# Reading the interface between a minibinder and SarZ

Target, the HTH-type transcriptional regulator SarZ from Clostridium: MYISKTYRYKESYLSRRFKKYNLSSGSFAYLLALSKNEGISQIQISRDIGNDRAMSARTINKLIEDGVIYKVQDEKDGRAYKLYLTDKGKEILPLVHKEINEIIDFLTKDLTEDEKRITINALKSIFEKSKILRNGENTL

Starting binder, 90 residues: GRREEARRALEASFEVAGSILESADSGSLPRPSEISELIRERGLNPGDFAPKFIFAAQQPDPERRRLAALLAALDLIASGYLIYEELESS

In silico complex, binder last:
């Protein structure tokens, strides 16, 4: 199906681009979260990203090993850590934004502003109808 | 069964996508934890999709935010269809 292929092709391309920065699928999200909230706890960033704590710990450890982020023990709770971007992490972050925006621009370059707006409105309309399916009538 | 699971995933993907697009139209996207919670409340895996909406919220102007949110919403809907396609292929 066209939409599933578009998703797969986009994810495959992005994965290849991020490999050049030594970033795995999903790891760039931690840089994004930190860019606006340095000093965030390891628990809170796991919540923000929506990964379980074990997956977050593995990803965070990899990013620390790669010199992209670092952690500092929380003064009030010796088992807690606060997370920060390194200089390398701060240098990679705009490259992450650039890569994602280039894909967005490429995929949408032939769409007019009206076509983009129509697409958004169509999805919202479908969503409003779908609430009827969730909320209790057995027939339409 | 597996068919009902795929249907629920697809319905959930439209619900989440619509809610986030509504927020983007109104001028601001929710906080990262709110996005992740919305996705989780609908029975989806937020780790696959919340980062895309977090990226969208960080764009510098409303048009860029809406465009990024649109593509993230399409990815979410596509994941529901991927589950459906896998069940048909098995």
């Amino acid at each position: 199906m066209y939409i599933s292929k578009t998703y797969r092709y986009k994810e495959s391309y992005l994965s290849r681009r991020f490999k050049k920065y030594n970033l795995s699928s999903g790891s760039f999200a931690y840089l994004l979260a930190l860019s606006k909230n340095e000093g965030i706890s390891q628990i809170q960033i796991s919540r923000d990203i929506g990964n379980d704590r074990a997956m977050s710990a593995r990803t965070i450890n990899k990013l620390i090993e790669d010199g992209v982020i670092y952690k500092v023990q929380d003064e009030k709770d010796g088992r807690a850590y606060k997370l920060y971007l390194t200089d390398k992490g701060k240098e990679i972050l705009p490259l992450v934004h650039k890569e994602i925006n280039e894909i967005i621009d490429f995929l949408t370059k032939d769409l007019t502003e009206d076509e983009k707006r129509i697409t958004i409105n169509a999805l919202k309309s479908i969503f409003e109808k779908s609430k009827i399916l969730r909320n209790g009538e057995n027939t339409l | 069964g597996r068919r009902e699971e795929a249907r629920r995933a697809l319905e959930a993907s439209f619900e989440v996508a619509g809610s986030i697009l509504e927020s983007a139209d109104s001028g601001s996207l929710p906080r990262p934890s709110e996005i992740s919670e919305l996705i989780r409340e609908r029975g989806l895996n937020p780790g696959d999709f919340a980062p895309k909406f977090i990226f969208a919220a960080q764009q510098p102007d409303p048009e860029r935010r809406r465009l990024a949110a649109l593509l993230a919403a399409l990815d979410l809907i596509a994941s529901g269809y991927l589950i459906y396609e896998e069940l048909e292929s098995s």

The site is mostly helical. Binder helix 1 lies against target Leu123, Lys124 and Phe127, while helix 2 meets the region around target Asp48. Helix 3 reaches target Ala29, Leu32, His97 and Ile100, and helix 4 covers target Ile3, Tyr7, Ile104 and Ile120. All structures here, and all gains, losses and ties, are computed rather than measured.

Substitutions always refer to the binder. Each mutant is built on, and compared with, the best design so far, called the current lead.

## Along helix 3

P51D is predicted to strengthen binding. Pro51 packs against target Ala29; aspartate keeps that contact and adds target Phe28, despite bringing its charge near target Glu11. Binder Ala50 and Ile54 also pick up target Ile49 and Ala33, and binder Arg40 hydrogen bonds to the backbone of target Gly50. Removing the rigid proline may let this region settle more closely. The mutant becomes the current lead.

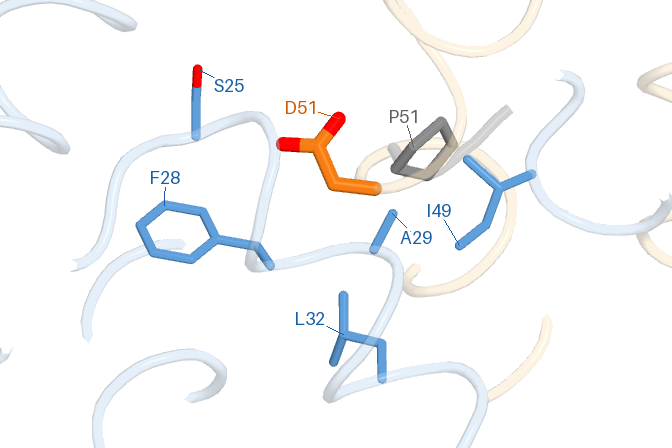
P51D near target Phe28 and Ala29, with the old side chain gray, the new one orange and target residues blue. Here and below, any dashes link polar atoms that lie close in one sampled model; the text goes by what most predictions agree on, which may be fewer bonds.

K52W+R66Y is predicted to weaken binding sharply. Lys52 forms a salt bridge with target Glu11, whereas Arg66, on helix 4, only grazes target Ile120. The mutant cannot be placed reliably on the target, so there are no new contacts to read. Trading a charge pair for a bulky ring is a plausible cause, but either substitution could be responsible.

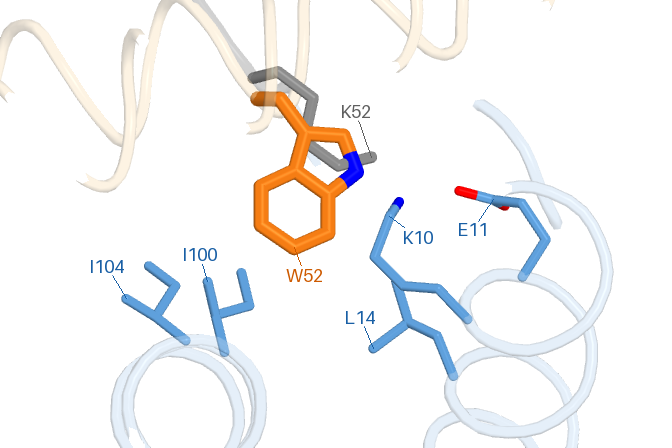
K52W with target Lys10, Glu11 and Ile100.

G47A+I54L leaves predicted binding about the same. Ala47 retains glycine's backbone hydrogen bond to target Ile49. Leu54 keeps the contacts with target Leu32 and Ala33 and adds Ala29, a modest rearrangement within a nonpolar patch. The pair is not kept.

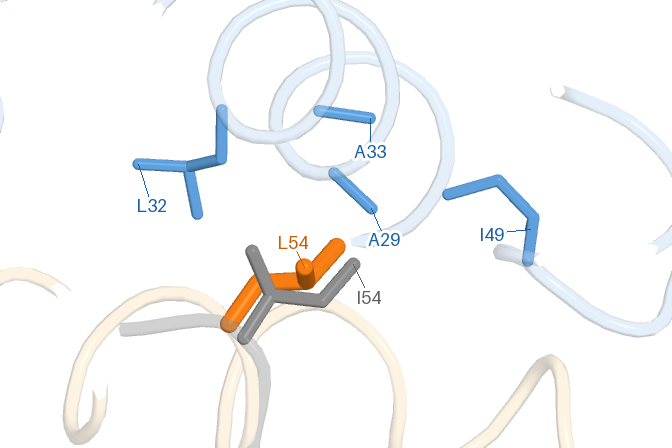
I54L beside target Ala29, Leu32 and Ala33.

P30S+Q58S is predicted to strengthen binding. Loop position 30 has no lasting target contact with either side chain. Gln58 hydrogen bonds to target Ser35 and the Leu32 backbone, while the shorter serine merely brushes target Lys36 and His97, so local contacts do not explain the gain. Elsewhere, binder Asp51 gains a hydrogen bond to target Ser25 and loses its proximity to Glu11, which may help. Both substitutions enter the current lead.

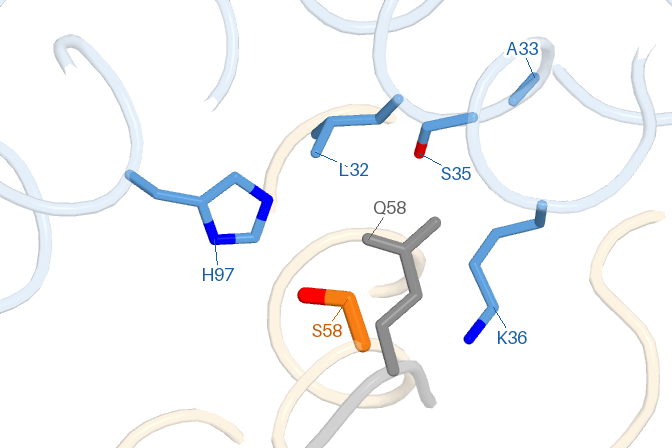
Q58S with target Leu32, Ser35, Lys36 and His97.

## The nonpolar faces of helices 4 and 3

L70V+A78K is predicted to weaken binding greatly. On helix 4, Leu70 covers target Thr119 and Ile120, but valine reaches only Ile120. Ala78 sits against target Ile3 and Tyr7; lysine touches Ser4 and Tyr7 instead, and binder Asp75 loses its salt bridge to target Lys10. A long, charged side chain probably fits poorly in alanine's small space, though the shortened side chain at 70 may contribute too.

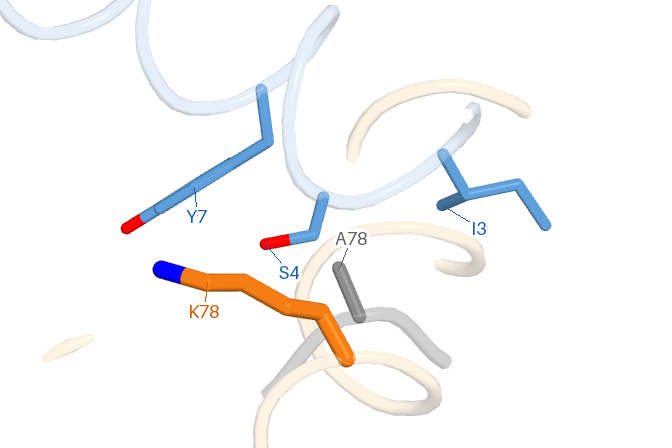
A78K against target Ile3, Ser4 and Tyr7.

F55L alone is enough for a large predicted weakening of binding. Phe55, on helix 3, packs against target Leu32, His97 and Ile100. Leucine holds on to the aliphatic partners but loses His97. Since both side chains are hydrophobic, the likely lesson is that this pocket needs the size and flat shape of the ring.

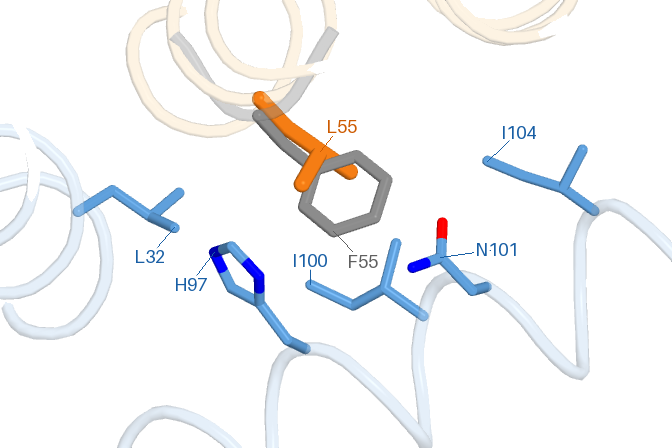
F55L among target Leu32, His97 and Ile100.

## Positions 47 and 54 on helix 3

G47A by itself makes no real difference to predicted binding. The hydrogen bond to target Ile49 runs between backbones, so the added methyl group can leave it intact. Gly47 stays.

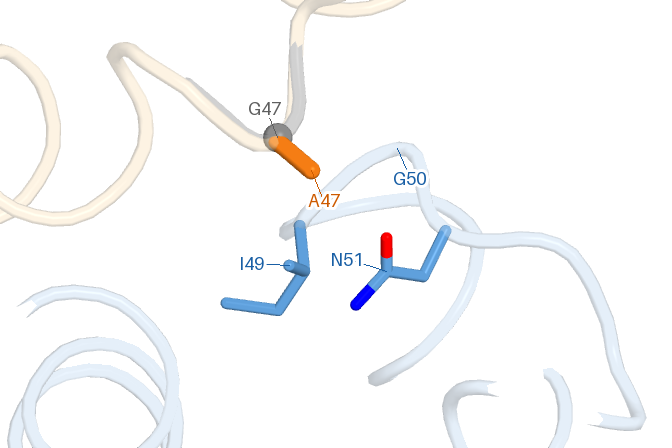
G47A next to target Ile49, Gly50 and Asn51.

With S26D+I54L, binding is predicted to strengthen, and this becomes the current lead. Position 26, on helix 1, makes no steady target contact before or after. Leu54 exchanges target Ala33 for Ala29 and keeps Leu32, while neighbouring Phe55 leaves target Leu32 and gains Asn101 and Ile104. That repacking may be useful, but I54L was neutral alongside G47A, so an indirect effect of Asp26 is also possible. Neither substitution can take sole credit.

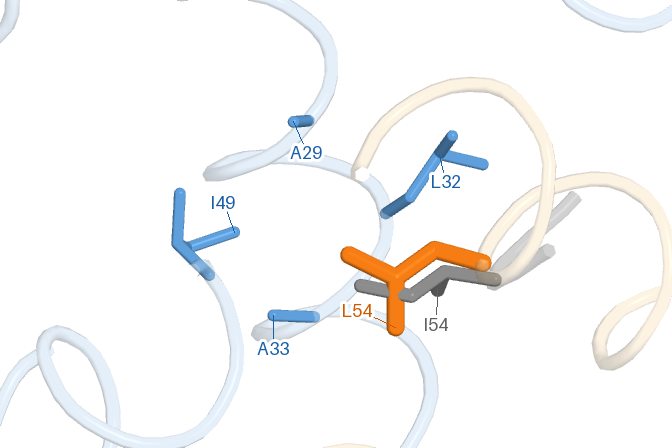
I54L with target Ala29, Leu32, Ala33 and Ile49.

G47A on this new background again leaves predicted binding essentially unchanged. Gly47 now only skims target Ile49, Gly50 and Asn51. Alanine restores the backbone hydrogen bond to Ile49, while binder Glu22 loses a salt bridge to target Lys131. The substitution is not adopted.

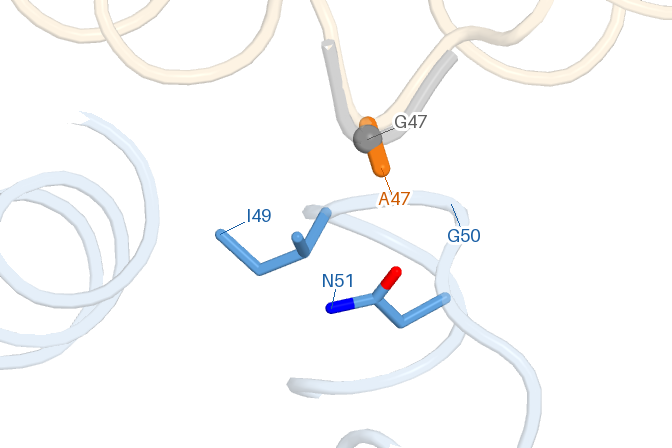
G47A alongside the target stretch from Ile49 to Asn51.

G47S is predicted to be neutral for binding as well. Serine makes the backbone bond to target Ile49 and adds a hydrogen bond to target Asn51. Such bonds may do little more than replace bonds to water, which would explain why glycine, alanine and serine are interchangeable here. The current lead stands.

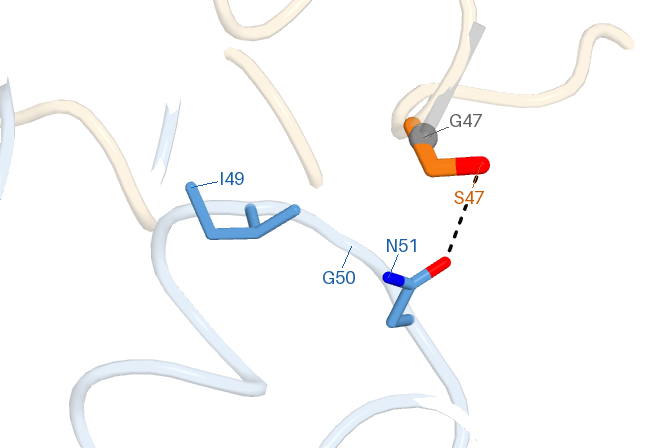
G47S with target Ile49, Gly50 and Asn51.

## Where helices 2 and 3 meet the target

P46I+F55E is predicted to weaken binding severely. Pro46 rests on target Gly50, and Phe55 lies among target His97, Ile100, Asn101 and Ile104. No trustworthy bound arrangement emerges for the mutant. Burying a carboxylate in a largely nonpolar pocket should be costly, and F55L already points to the ring's importance, but the effect of P46I cannot be separated.

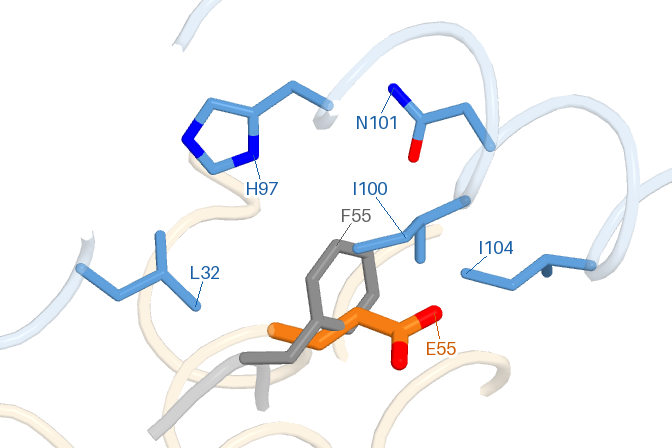
F55E amid target His97, Ile100, Asn101 and Ile104.

For K52I+L54K, binding is predicted to weaken by a wide margin. Ile52 gives up the salt bridge to target Glu11 and scarcely reaches target Ile100. Lys54 still touches target Ala29 and Leu32, and gains a salt bridge and a hydrogen bond with target Asp48. However, binder Pro32, Ser33 and Ala50 lose their packing on target Asp48, Arg47 and Ile49, respectively. The new charge pair apparently cannot repay the combined losses.

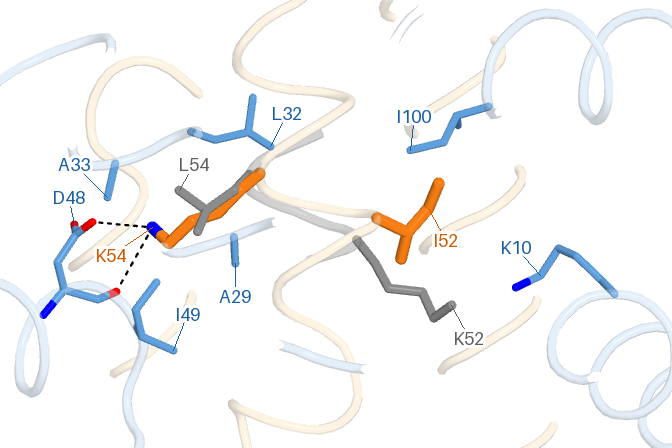
L54K and K52I with target Lys10, Ala29, Leu32, Asp48 and Ile100.

F53Y is predicted to weaken binding. Phe53 makes only glancing contact with target Asp48, and tyrosine adds a hydrogen bond to that residue's backbone. Meanwhile, binder Ser36 loses its own bond to the Asp48 backbone and switches to that of target Arg47. The new hydroxyl seems to displace an existing partner, so an extra donor need not be an asset.

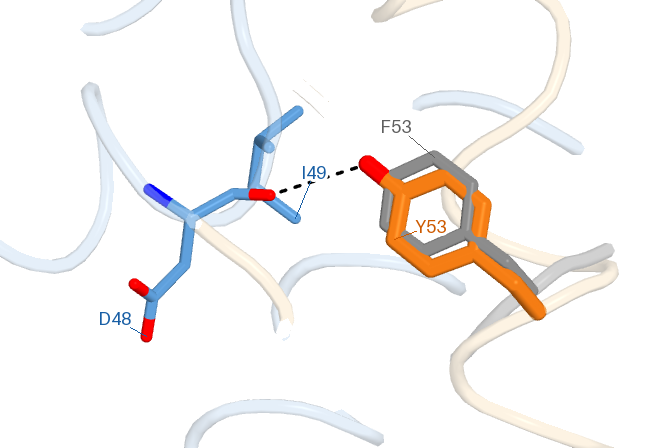
F53Y beside target Asp48 and Ile49.

S33E+S36I, both on helix 2, is predicted to weaken binding substantially. Ser33 packs on target Arg47, but glutamate makes no stable contact, despite its complementary charge. Ile36 touches target Asp48 but has no hydroxyl to bond with its backbone. Binder Pro32 and Arg40 also lose their contacts with target Asp48 and Gly50, suggesting that the larger side chains together unseat this edge.

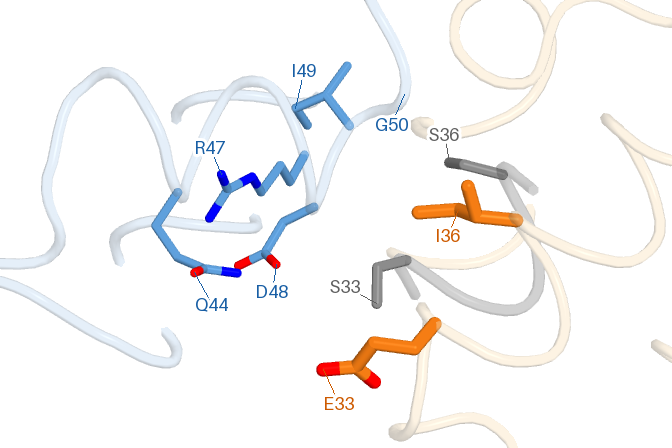
S36I and S33E near target Arg47, Asp48 and Gly50.

K52L+L74V brings another large predicted weakening of binding. Leu52 sits only loosely against target Lys10 and Ile100, with no salt bridge to Glu11, and binder Asp51 loses its hydrogen bond to target Ser25. On helix 4, Val74 still packs against target Ile3, as leucine does. Every hydrophobic replacement of Lys52 has fared badly, which implicates the lost charge, although each comes with a second substitution.

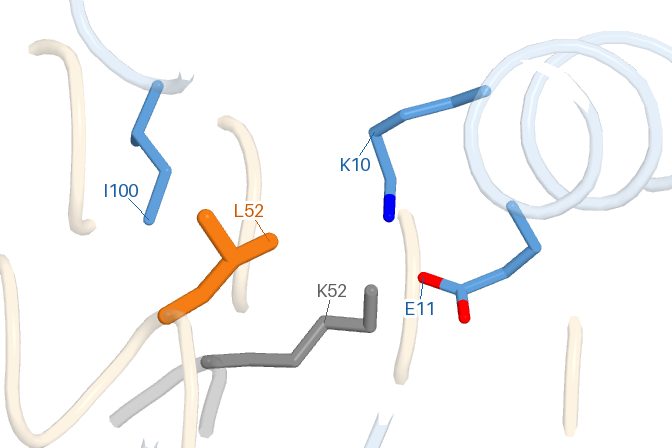
K52L with target Lys10, Glu11 and Ile100.

## Helix 1 and the interface edges

L21D+R40Y is predicted to weaken binding dramatically. Leu21 packs against target Leu123, Lys124 and Phe127, whereas aspartate is left at the fringe of Ile120 and Lys124. On helix 2, Tyr40 loses arginine's hydrogen bond to the backbone of target Gly50 and finds no replacement. A short, charged side chain is a poor match for that greasy helix 1 contact, but both losses may count.

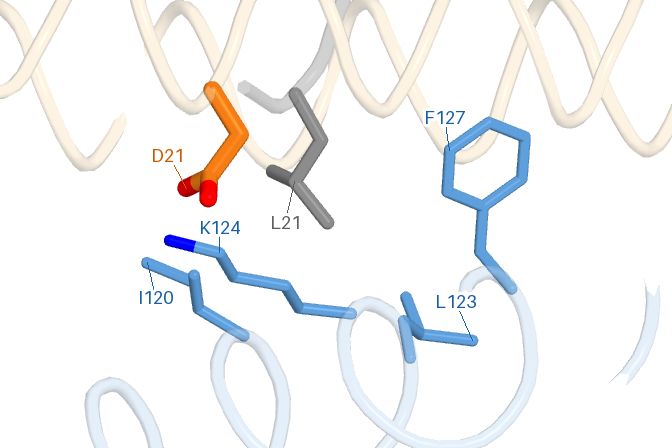
L21D facing target Ile120, Leu123, Lys124 and Phe127.

E22S+S58Q leaves predicted binding roughly level. Ser22 removes both a likely repulsion from target Glu128 and a salt bridge to target Lys131. Ser58 by now hydrogen bonds to target His97; glutamine does too, and adds bonds to target Ser35 and the Leu32 backbone, while binder Gln59 loses its bond to His97. These trades may cancel, and the tie cautions against crediting the earlier gain to Q58S alone. The current lead is retained.

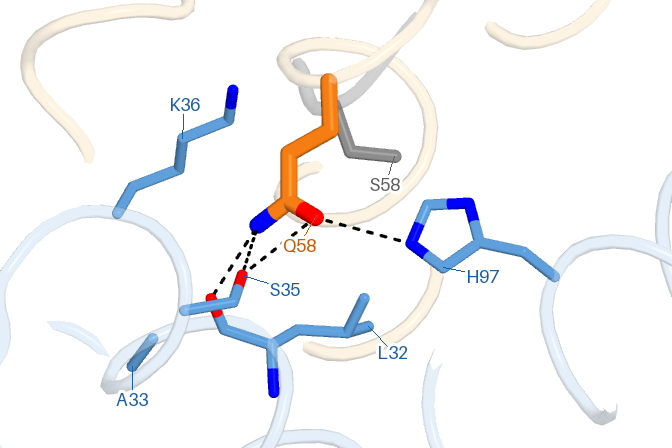
S58Q with target Leu32, Ser35, Lys36 and His97.

## The whole interface

The best design is S26D+P30S+P51D+I54L+Q58S. It is predicted to bind far more strongly than the starting binder, with a confidently modelled interface.

Its sequence: GRREEARRALEASFEVAGSILESADDGSLSRPSEISELIRERGLNPGDFADKFLFAASQPDPERRRLAALLAALDLIASGYLIYEELESS

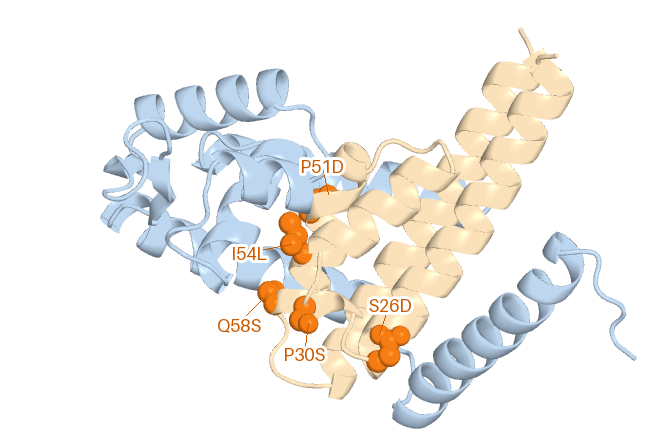
The final complex, with the target pale blue, the binder pale orange and side chains that differ from the start shown as orange spheres.

For this target, the predictions favor a well-filled nonpolar core. The clearest requirement is phenylalanine at binder position 55, against target His97, Ile100 and Ile104. Paired substitutions, which are less conclusive, support Leu21 against target Leu123 and Phe127, Leu70 against target Thr119 and Ile120, a small Ala78 against target Ile3 and Tyr7, and an aliphatic residue at 54 beside target Leu32.

Around that core, the predictions favor Asp51 over proline near target Ser25, Lys52 opposite target Glu11, and small serines at 33 and 36, with Ser36 bonded to the target's Asp48 backbone. Position 47 tolerates glycine, alanine or serine, and 58 appears to accept serine or glutamine. Asp26 and Ser30 accompany gains without steady target contacts, so their role remains uncertain.

The changes to avoid, on these predictions, are shrinking Phe55, putting charge into the nonpolar patches, making position 52 hydrophobic, crowding helix 2, and adding a hydroxyl at 53 that competes with an existing hydrogen bond.